# Mutations of a minibinder against a Pasteurellaceae G domain-containing protein

A phenylalanine on one helix of the target, a G domain-containing protein from Pasteurellaceae, lies against both helices of a 64-residue minibinder. Nearby, the binder's first strand pairs with a target strand.

Target sequence: MKKVIIGFYGAANNGKTNSLNELINFFDHSKNPNNFSNKDKLECFDYNGIKLGITTDGDYKETISQNIQTLIKKKCDIIVTACRTKGETHDAINSYKKDYDIHYITCPYLYGVEGSQPNEEKLKKLYFSSAVFVKSYIDQLLK

Starting binder: QLYIKINKKNPIDYIQYRIIAANLNGYDISKFSKLFDFGRKLTKEYESGKITFDEFVKKLKEYI

Co-folded model of the target and the binder:
């Protein structure tokens, strides 16, 4: 299969890190205490005969570039990285298009009207749903 | 009242919108991989001109 980079894009604080941590949890069977934190992560998994890399820190091009190179050195076939909606972080990801198919997936968010705000339960459902979507996207690439 | 910010006129985003809306309404979305696969098949039909976007939405809604 051709190698793939998926940019999971959104503005800062739209839940990119939380959504990609939910995605990591689908693959992490170790119960590592670090996987229960909101901190940014870089992880690599063996999944269905390929190497899957996931990196959650997506606000700056230098960080994205370093993390992609780390996952390439780990021989990842599919790389999922957070990024901003446009600009330099897309330029960093797009620079790999000679060797990688580049895909972008929206990080959705919830908003309210008239003072309504999402509570923690609804945010957890949003993050989980976004992770299910990205996982389904990955699974289709492997068919 | 809460709204999902995503481009509902984009086929891939519309599939994601359906999955999110189902989970927010209390449905177990862990079994929706078949919905995703069907939605991607419909996306190809839309992009090739075989169906309109309204037909894509109607068919995806009928799948559930």
């Amino acid at each position: 299969m051709k190698k793939v980079i998926i940019g999971f894009y959104g503005a800062a604080n739209n839940g990119k890190t939380n959504s990609l941590n939910e995605l990591i949890n689908f693959f992490d069977h170790s119960k590592n205490p670090n996987n229960f934190s909101n901190k940014d992560k870089l992880e690599c998994f063996d999944y269905n005969g390929i190497k899957l890399g996931i990196t959650t820190d997506g606000d700056y091009k230098e960080t994205i570039s370093q993390n992609i190179q780390t996952l390439i050195k780990k021989k990842c076939d599919i790389i999922v990285t957070a990024c901003r909606t446009k600009g330099e972080t897309h330029d960093a990801i797009n620079s790999y298009k000679k060797d990688y198919d580049i895909h972008y997936i929206t990080c959705p968010y919830l908003y309210g009207v008239e003072g309504s705000q999402p509570n923690e339960e609804k945010l957890k459902k949003l993050y989980f749903s976004s992770a299910v979507f990205v996982k389904s996207y990955i699974d289709q690439l492997l068919k | 009242q809460l709204y999902i910010k995503i481009n509902k006129k984009n086929p891939i985003d519309y599939i994601q919108y359906r999955i999110i809306a189902a989970n927010l309404n209390g449905y177990d979305i862990s079994k929706f991989s078949k919905l995703f696969d069907f939605g991607r098949k419909l996306t190809k039909e839309y992009e090739s001109g075989k169906i309109t976007f309204d037909e894509f939405v109607k068919k995806l809604k009928e799948y559930i």

All structures and outcomes are computed, with each mutation's effect inferred from modelling and not from measurement. Each trial is compared with the parent sequence, the best design up to that point, and mutations are carried forward only where stated.

## Trial 1: Q16->F + G26->F

The Q16->F + G26->F variant is predicted to bind far more weakly than the parent sequence. Binder Q16, in the first helix, hydrogen-bonds to the backbone of target T106 and rests against P108 and F133, while loop residue G26 grazes target K125. The variant has no reliable modelled placement. Phenylalanine cannot make the side-chain hydrogen bond, but replacing a flexible glycine could also contribute.

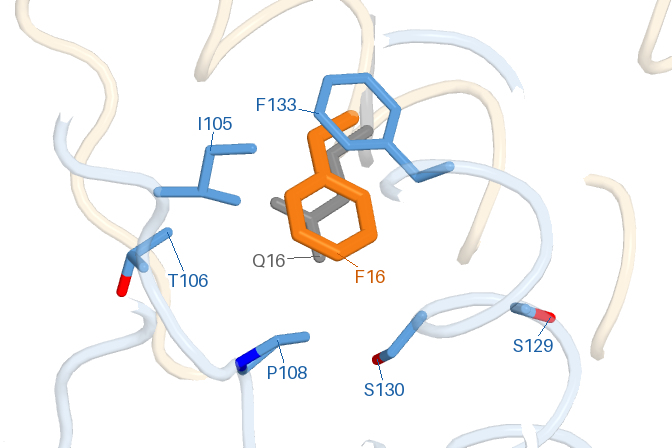
Q16->F near target T106, P108 and F133, with the old side chain gray, the new one orange and target residues blue. In every panel, a dashed line is a polar contact in that particular model; only those that persist from model to model count as bonds in the text.

## Trial 2: I19->V + L24->N

I19->V + L24->N appears highly detrimental to predicted binding. Both positions lie in the binder's first helix, and position 19 only brushes target S129 and F133 with either residue. L24 lies against target K122 and K125, whereas N24 merely skims K125. A polar amide probably suits the lysines' hydrocarbon stems poorly.

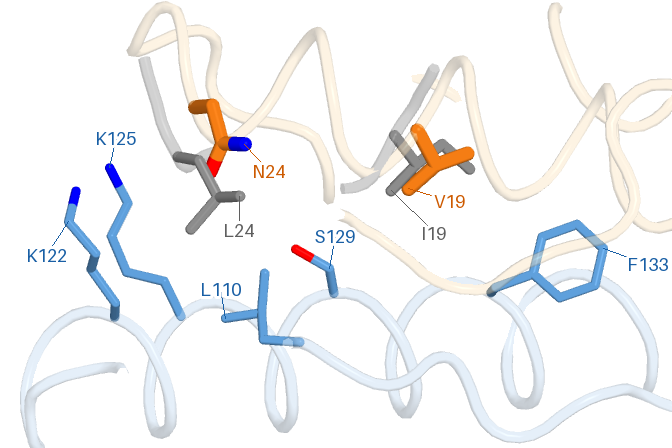
L24->N + I19->V with target K122, K125, S129 and F133.

## Trial 3: I20->V + L24->A

In the model, I20->V + L24->A renders the binder much less sticky toward the target. Binder I20, also in the first helix, nestles against target P108, L126 and S129. Valine hardly reaches them, and A24 makes no consistent contact. Both mutations remove nonpolar bulk, and their effects cannot be separated.

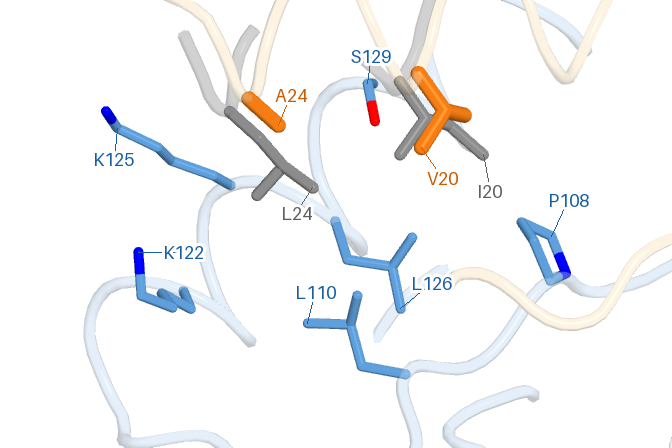
I20->V + L24->A with target P108, K122, K125, L126 and S129.

## Trial 4: I4->L + F36->L

Owing to I4->L + F36->L, the predicted complex weakens greatly. In the binder's strand, L4 firms up a faint contact with target L110. In the second helix, L36 keeps the partners of F36: target F133, S136, Y137 and Q140. Leucine may match this aromatic patch less well, although binder L2 and N23 also lose their contacts with target K122 and K125.

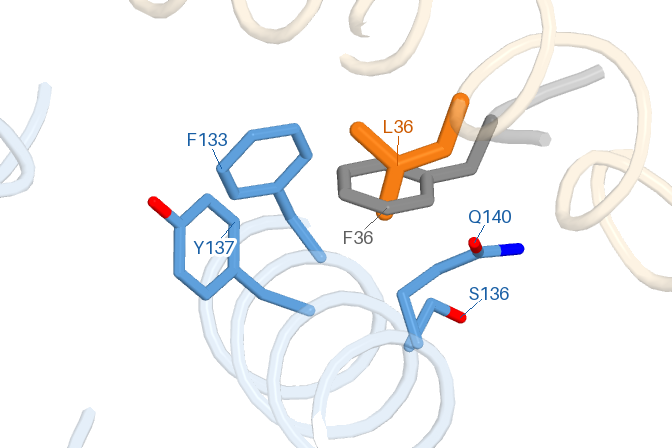
F36->L with target F133, S136, Y137 and Q140.

## Trial 5: R40->L

The R40->L variant is predicted to bind about as well as the parent sequence. Binder R40, in the second helix, touches and hydrogen-bonds to target Q140. Leucine keeps only the touch, so the bond and the positive charge seem dispensable.

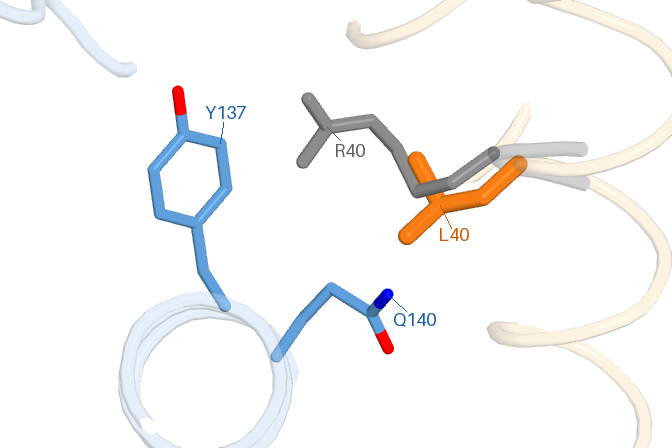
R40->L with target Y137 and Q140.

## Trial 6: I12->L

I12->L appears beneficial to predicted binding and is carried forward. In the binder's first helix, I12 contacts target F133, while L12 reaches both F133 and Y137. Leucine branches farther from the backbone, which plausibly lets it cover both rings. The gain comes despite binder L2 losing contact with target S116.

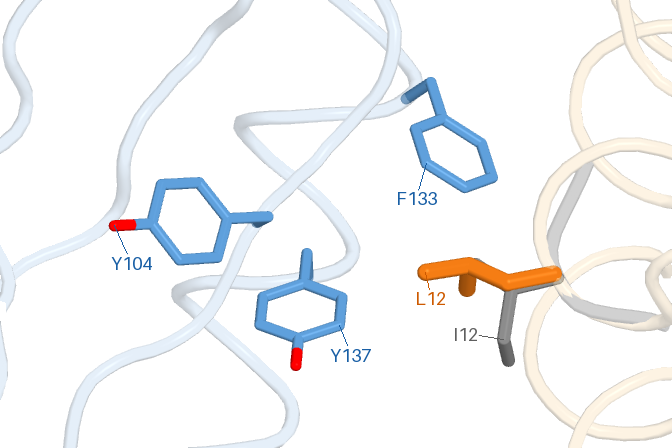
I12->L with target Y104, F133 and Y137.

## Trial 7: Q1->L + L24->I

Q1->L + L24->I is expected to make the binder less sticky toward the target. At the binder's N-terminus, L1 replaces glancing contacts with backbone hydrogen bonds to target V113 and S116. I24 keeps target K122 but trades K125 for L110. Losing K125 may outweigh the new bonds, though neither mutation is tested alone.

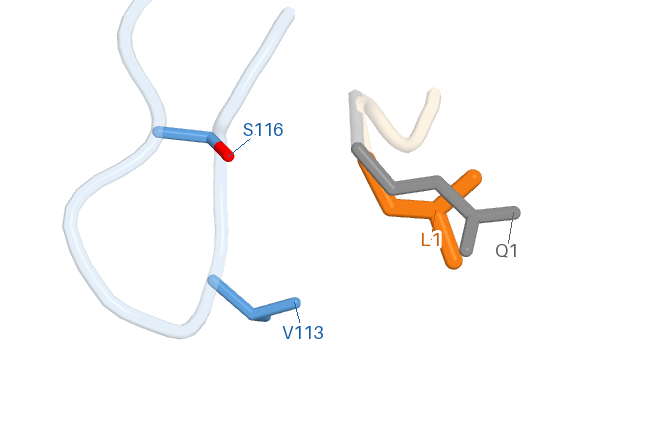
Q1->L with target V113 and S116.

## Trial 8: I6->N + R40->M

With I6->N + R40->M, the modelled complex weakens sharply. Binder I6, in the loop after the strand, leans on target T106 and P108, but asparagine keeps only T106. M40 loses its hold on target Q140. Since position 40 tolerates leucine, the lost nonpolar contact with proline is the likelier cause, although M40 is not excluded.

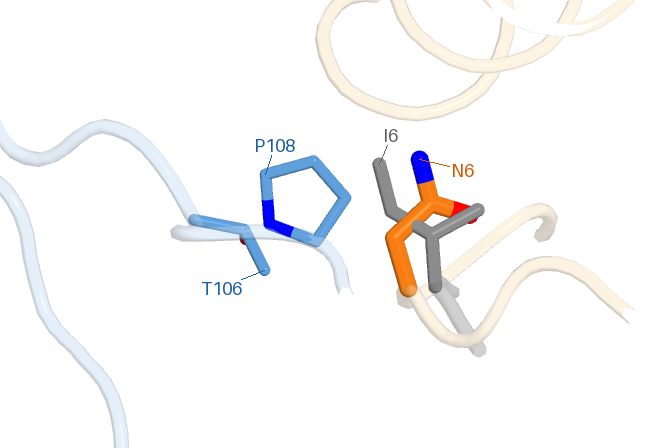
I6->N with target T106 and P108.

## Trial 9: Q1->S + F32->L

The Q1->S + F32->L variant is a stronger predicted binder and becomes the parent sequence. Binder S1 forms backbone hydrogen bonds to target V113 and S116, both of which Q1 only brushes. In the second helix, L32 lightly touches target V132, where F32 has no lasting contact. L1 makes the same bonds in a weaker variant, so they alone do not guarantee a gain.

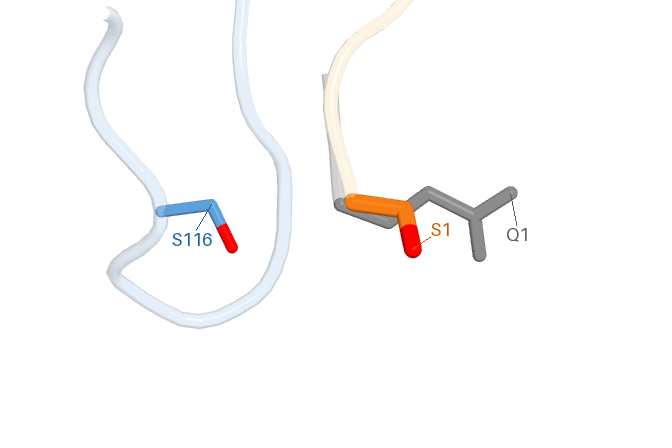
Q1->S with target S116.

## Trial 10: Q16->K + R40->E

Q16->K + R40->E appears very harmful to predicted binding. K16 retains the glutamine's contacts with target T106, P108 and F133, and E40 still bonds to Q140. Binder I6 and D13, however, lose their contacts with target T106. A charge beside proline and phenylalanine may be costly, but the charge reversal at position 40 could matter too.

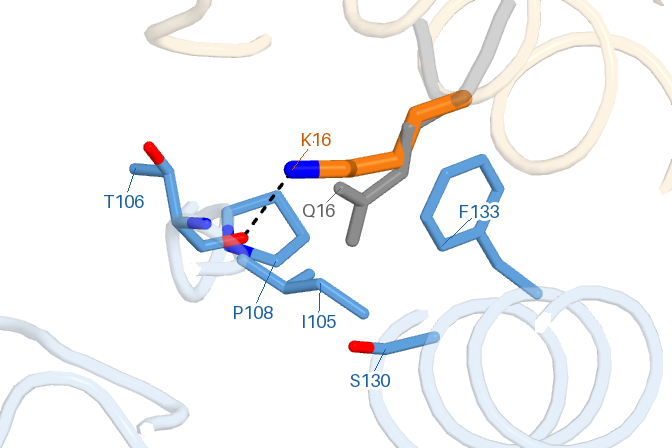
Q16->K with target T106, P108 and F133.

## Trial 11: I4->E + R40->K

As modelled, I4->E + R40->K leaves the binder far less sticky toward the target. Binder I4 skims the target from P108 to Y111, whereas E4 makes no regular contact. K40 touches target Q140 without bonding to it. Binder S1, L2 and Y3 each lose a contact, suggesting that a charge at position 4 unsettles the strand.

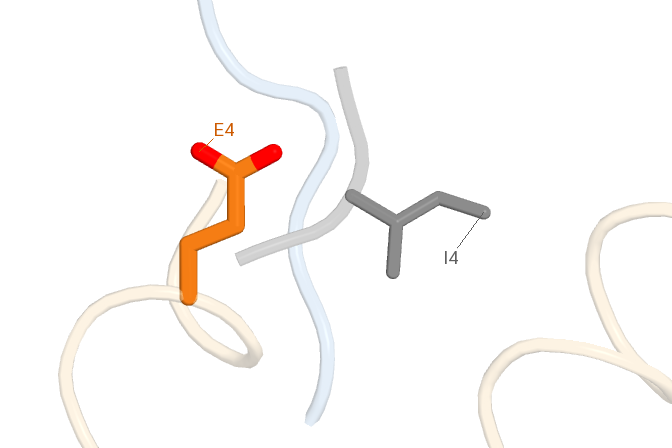
I4->E, with the old binder laid onto the new pose and no target residue close enough to draw.

## Trial 12: L24->Y

After L24->Y, the predicted complex holds about as before. Binder Y24 keeps target K122 and K125 and adds a hydrogen bond to the K122 backbone, while binder N23 loses side-chain packing with K125. A ring apparently covers the lysine stems as well as leucine does, and the extra bond brings no clear benefit.

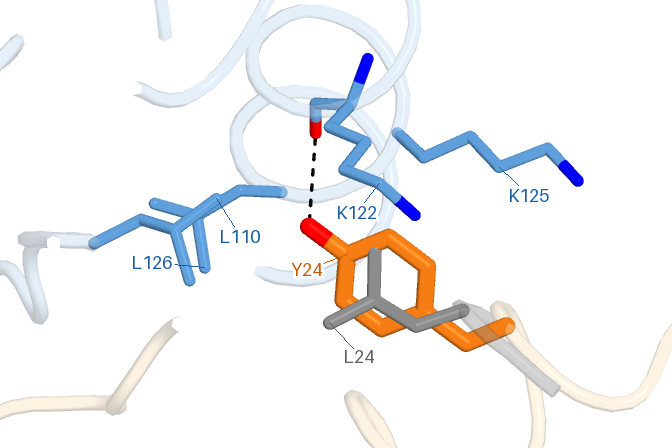
L24->Y with target K122, K125 and L126.

## Trial 13: Y3->I + R40->T

The Y3->I + R40->T variant is predicted to be equivalent to the parent sequence. In the binder's strand, I3 preserves the backbone pairing with target Y111 and the contacts with Y111 and V113. T40 still bonds to target Q140. Position 3 does not seem to need a ring.

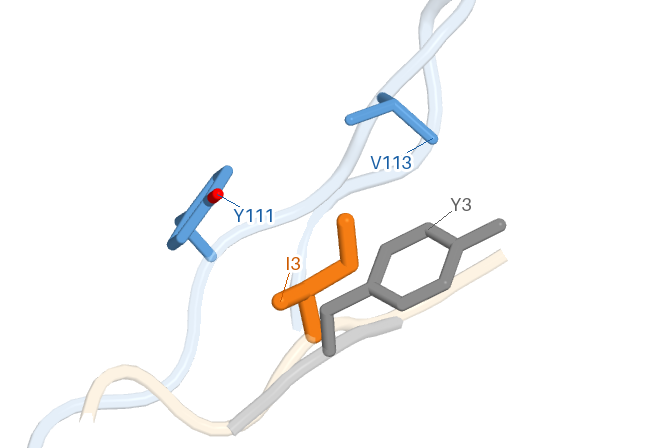
Y3->I with target Y111 and V113.

## Trial 14: Y3->F

Y3->F appears inconsequential for predicted binding. Binder F3 keeps the same contacts with target Y111 and V113, so the tyrosine hydroxyl probably contributes little.

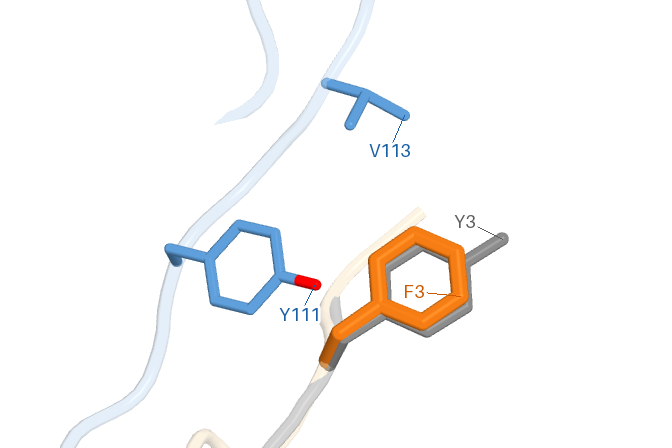
Y3->F with target Y111 and V113.

## Trial 15: L2->V

In the prediction, L2->V makes the binder no more or less sticky toward the target. Strand residue L2 contacts target Q117, P118 and K122. Valine keeps the last two and, along with binder I4, engages target L110, which may offset the loss.

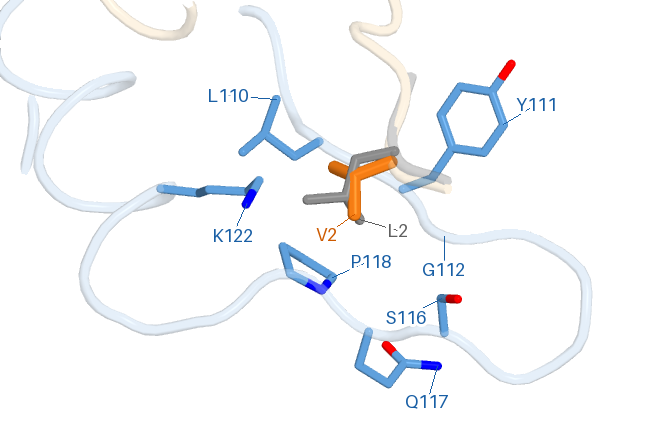
L2->V with target L110, Q117, P118 and K122.

## Trial 16: S1->M

With S1->M, the modelled complex stays about as strong. Binder M1 keeps both hydrogen bonds to target V113 and S116. These use the binder's backbone, which probably explains why a longer side chain changes little.

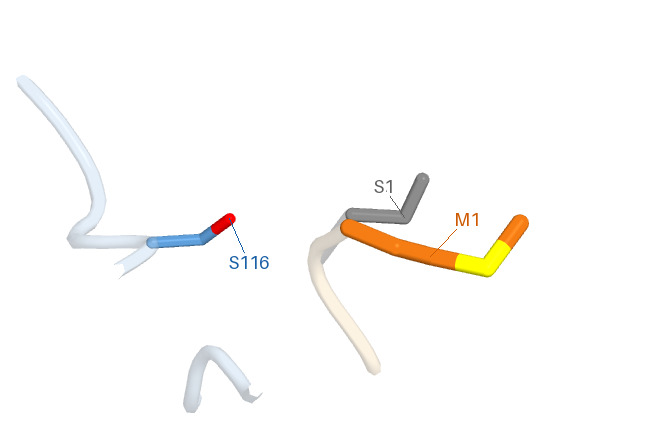
S1->M with target S116.

## Trial 17: S1->H + I20->L

The S1->H + I20->L variant is a weaker predicted binder than the parent sequence. Binder H1 loses the bonds to target V113 and S116. L20 keeps target L126 and S129 but loses P108. Either the looser terminus or the poorer fit against proline could be responsible.

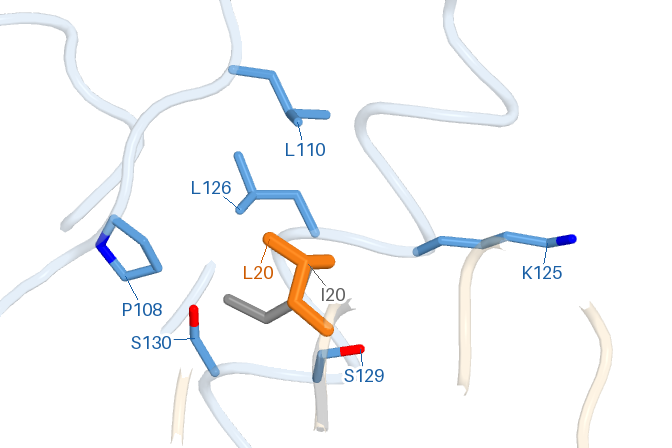
I20->L with target P108, L126 and S129.

## Trial 18: K5->N + Q16->H

K5->N + Q16->H appears to benefit predicted binding and is carried forward. In the binder's strand, N5 keeps the backbone pairing with target Y109 and the contacts with Y109 and Y111. H16 preserves the bond to the target T106 backbone and the contacts with P108 and F133, and it also touches and hydrogen-bonds to S130. Histidine's two ring nitrogens plausibly suit these two polar partners, but N5 may share the credit.

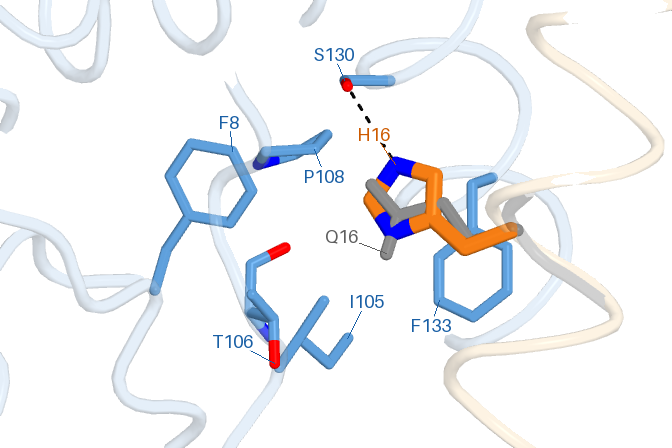
Q16->H with target T106, P108, S130 and F133.

## The resulting design

The best design carries Q1->S + K5->N + I12->L + Q16->H + F32->L. It is predicted to bind far better than the starting binder, with a confidently modelled interface.

Final binder: SLYININKKNPLDYIHYRIIAANLNGYDISKLSKLFDFGRKLTKEYESGKITFDEFVKKLKEYI

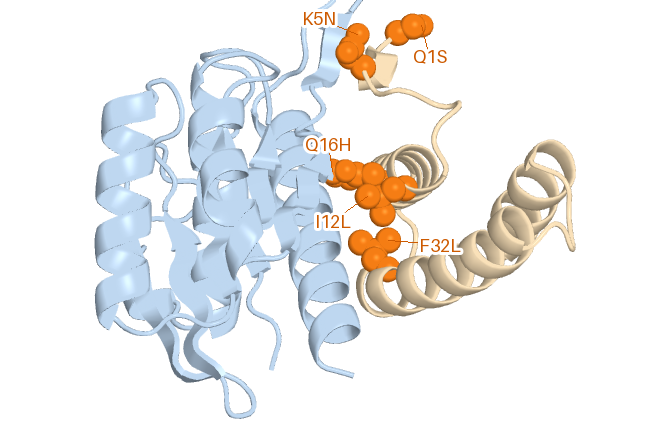
The whole final complex, with the target pale blue, the binder pale orange and side chains that differ from the start as orange spheres.

## What the predictions favor

The predictions favor a binder strand whose positions 3 and 5 pair through the backbone with target Y111 and Y109. Position 3 accepts tyrosine, phenylalanine or isoleucine, and position 2 leucine or valine. Serine and methionine serve equally at position 1, where the backbone bonds to target V113 and S116.

The binder's helices supply mostly nonpolar cover. The best design places L12 and F36 against target F133 and Y137, and I20 against P108 and L126. Position 24 takes leucine or tyrosine across target K122 and K125. At position 16, a compact polar side chain that bonds to the target T106 backbone is favored, with histidine also reaching S130. Position 40 does not need arginine.

The changes to avoid all come from paired mutations, so each is provisional. They include charge at binder position 4, asparagine at 6, phenylalanine or lysine at 16, leucine at 36, and side chains at 20 or 24 that pull away from target P108 or K125.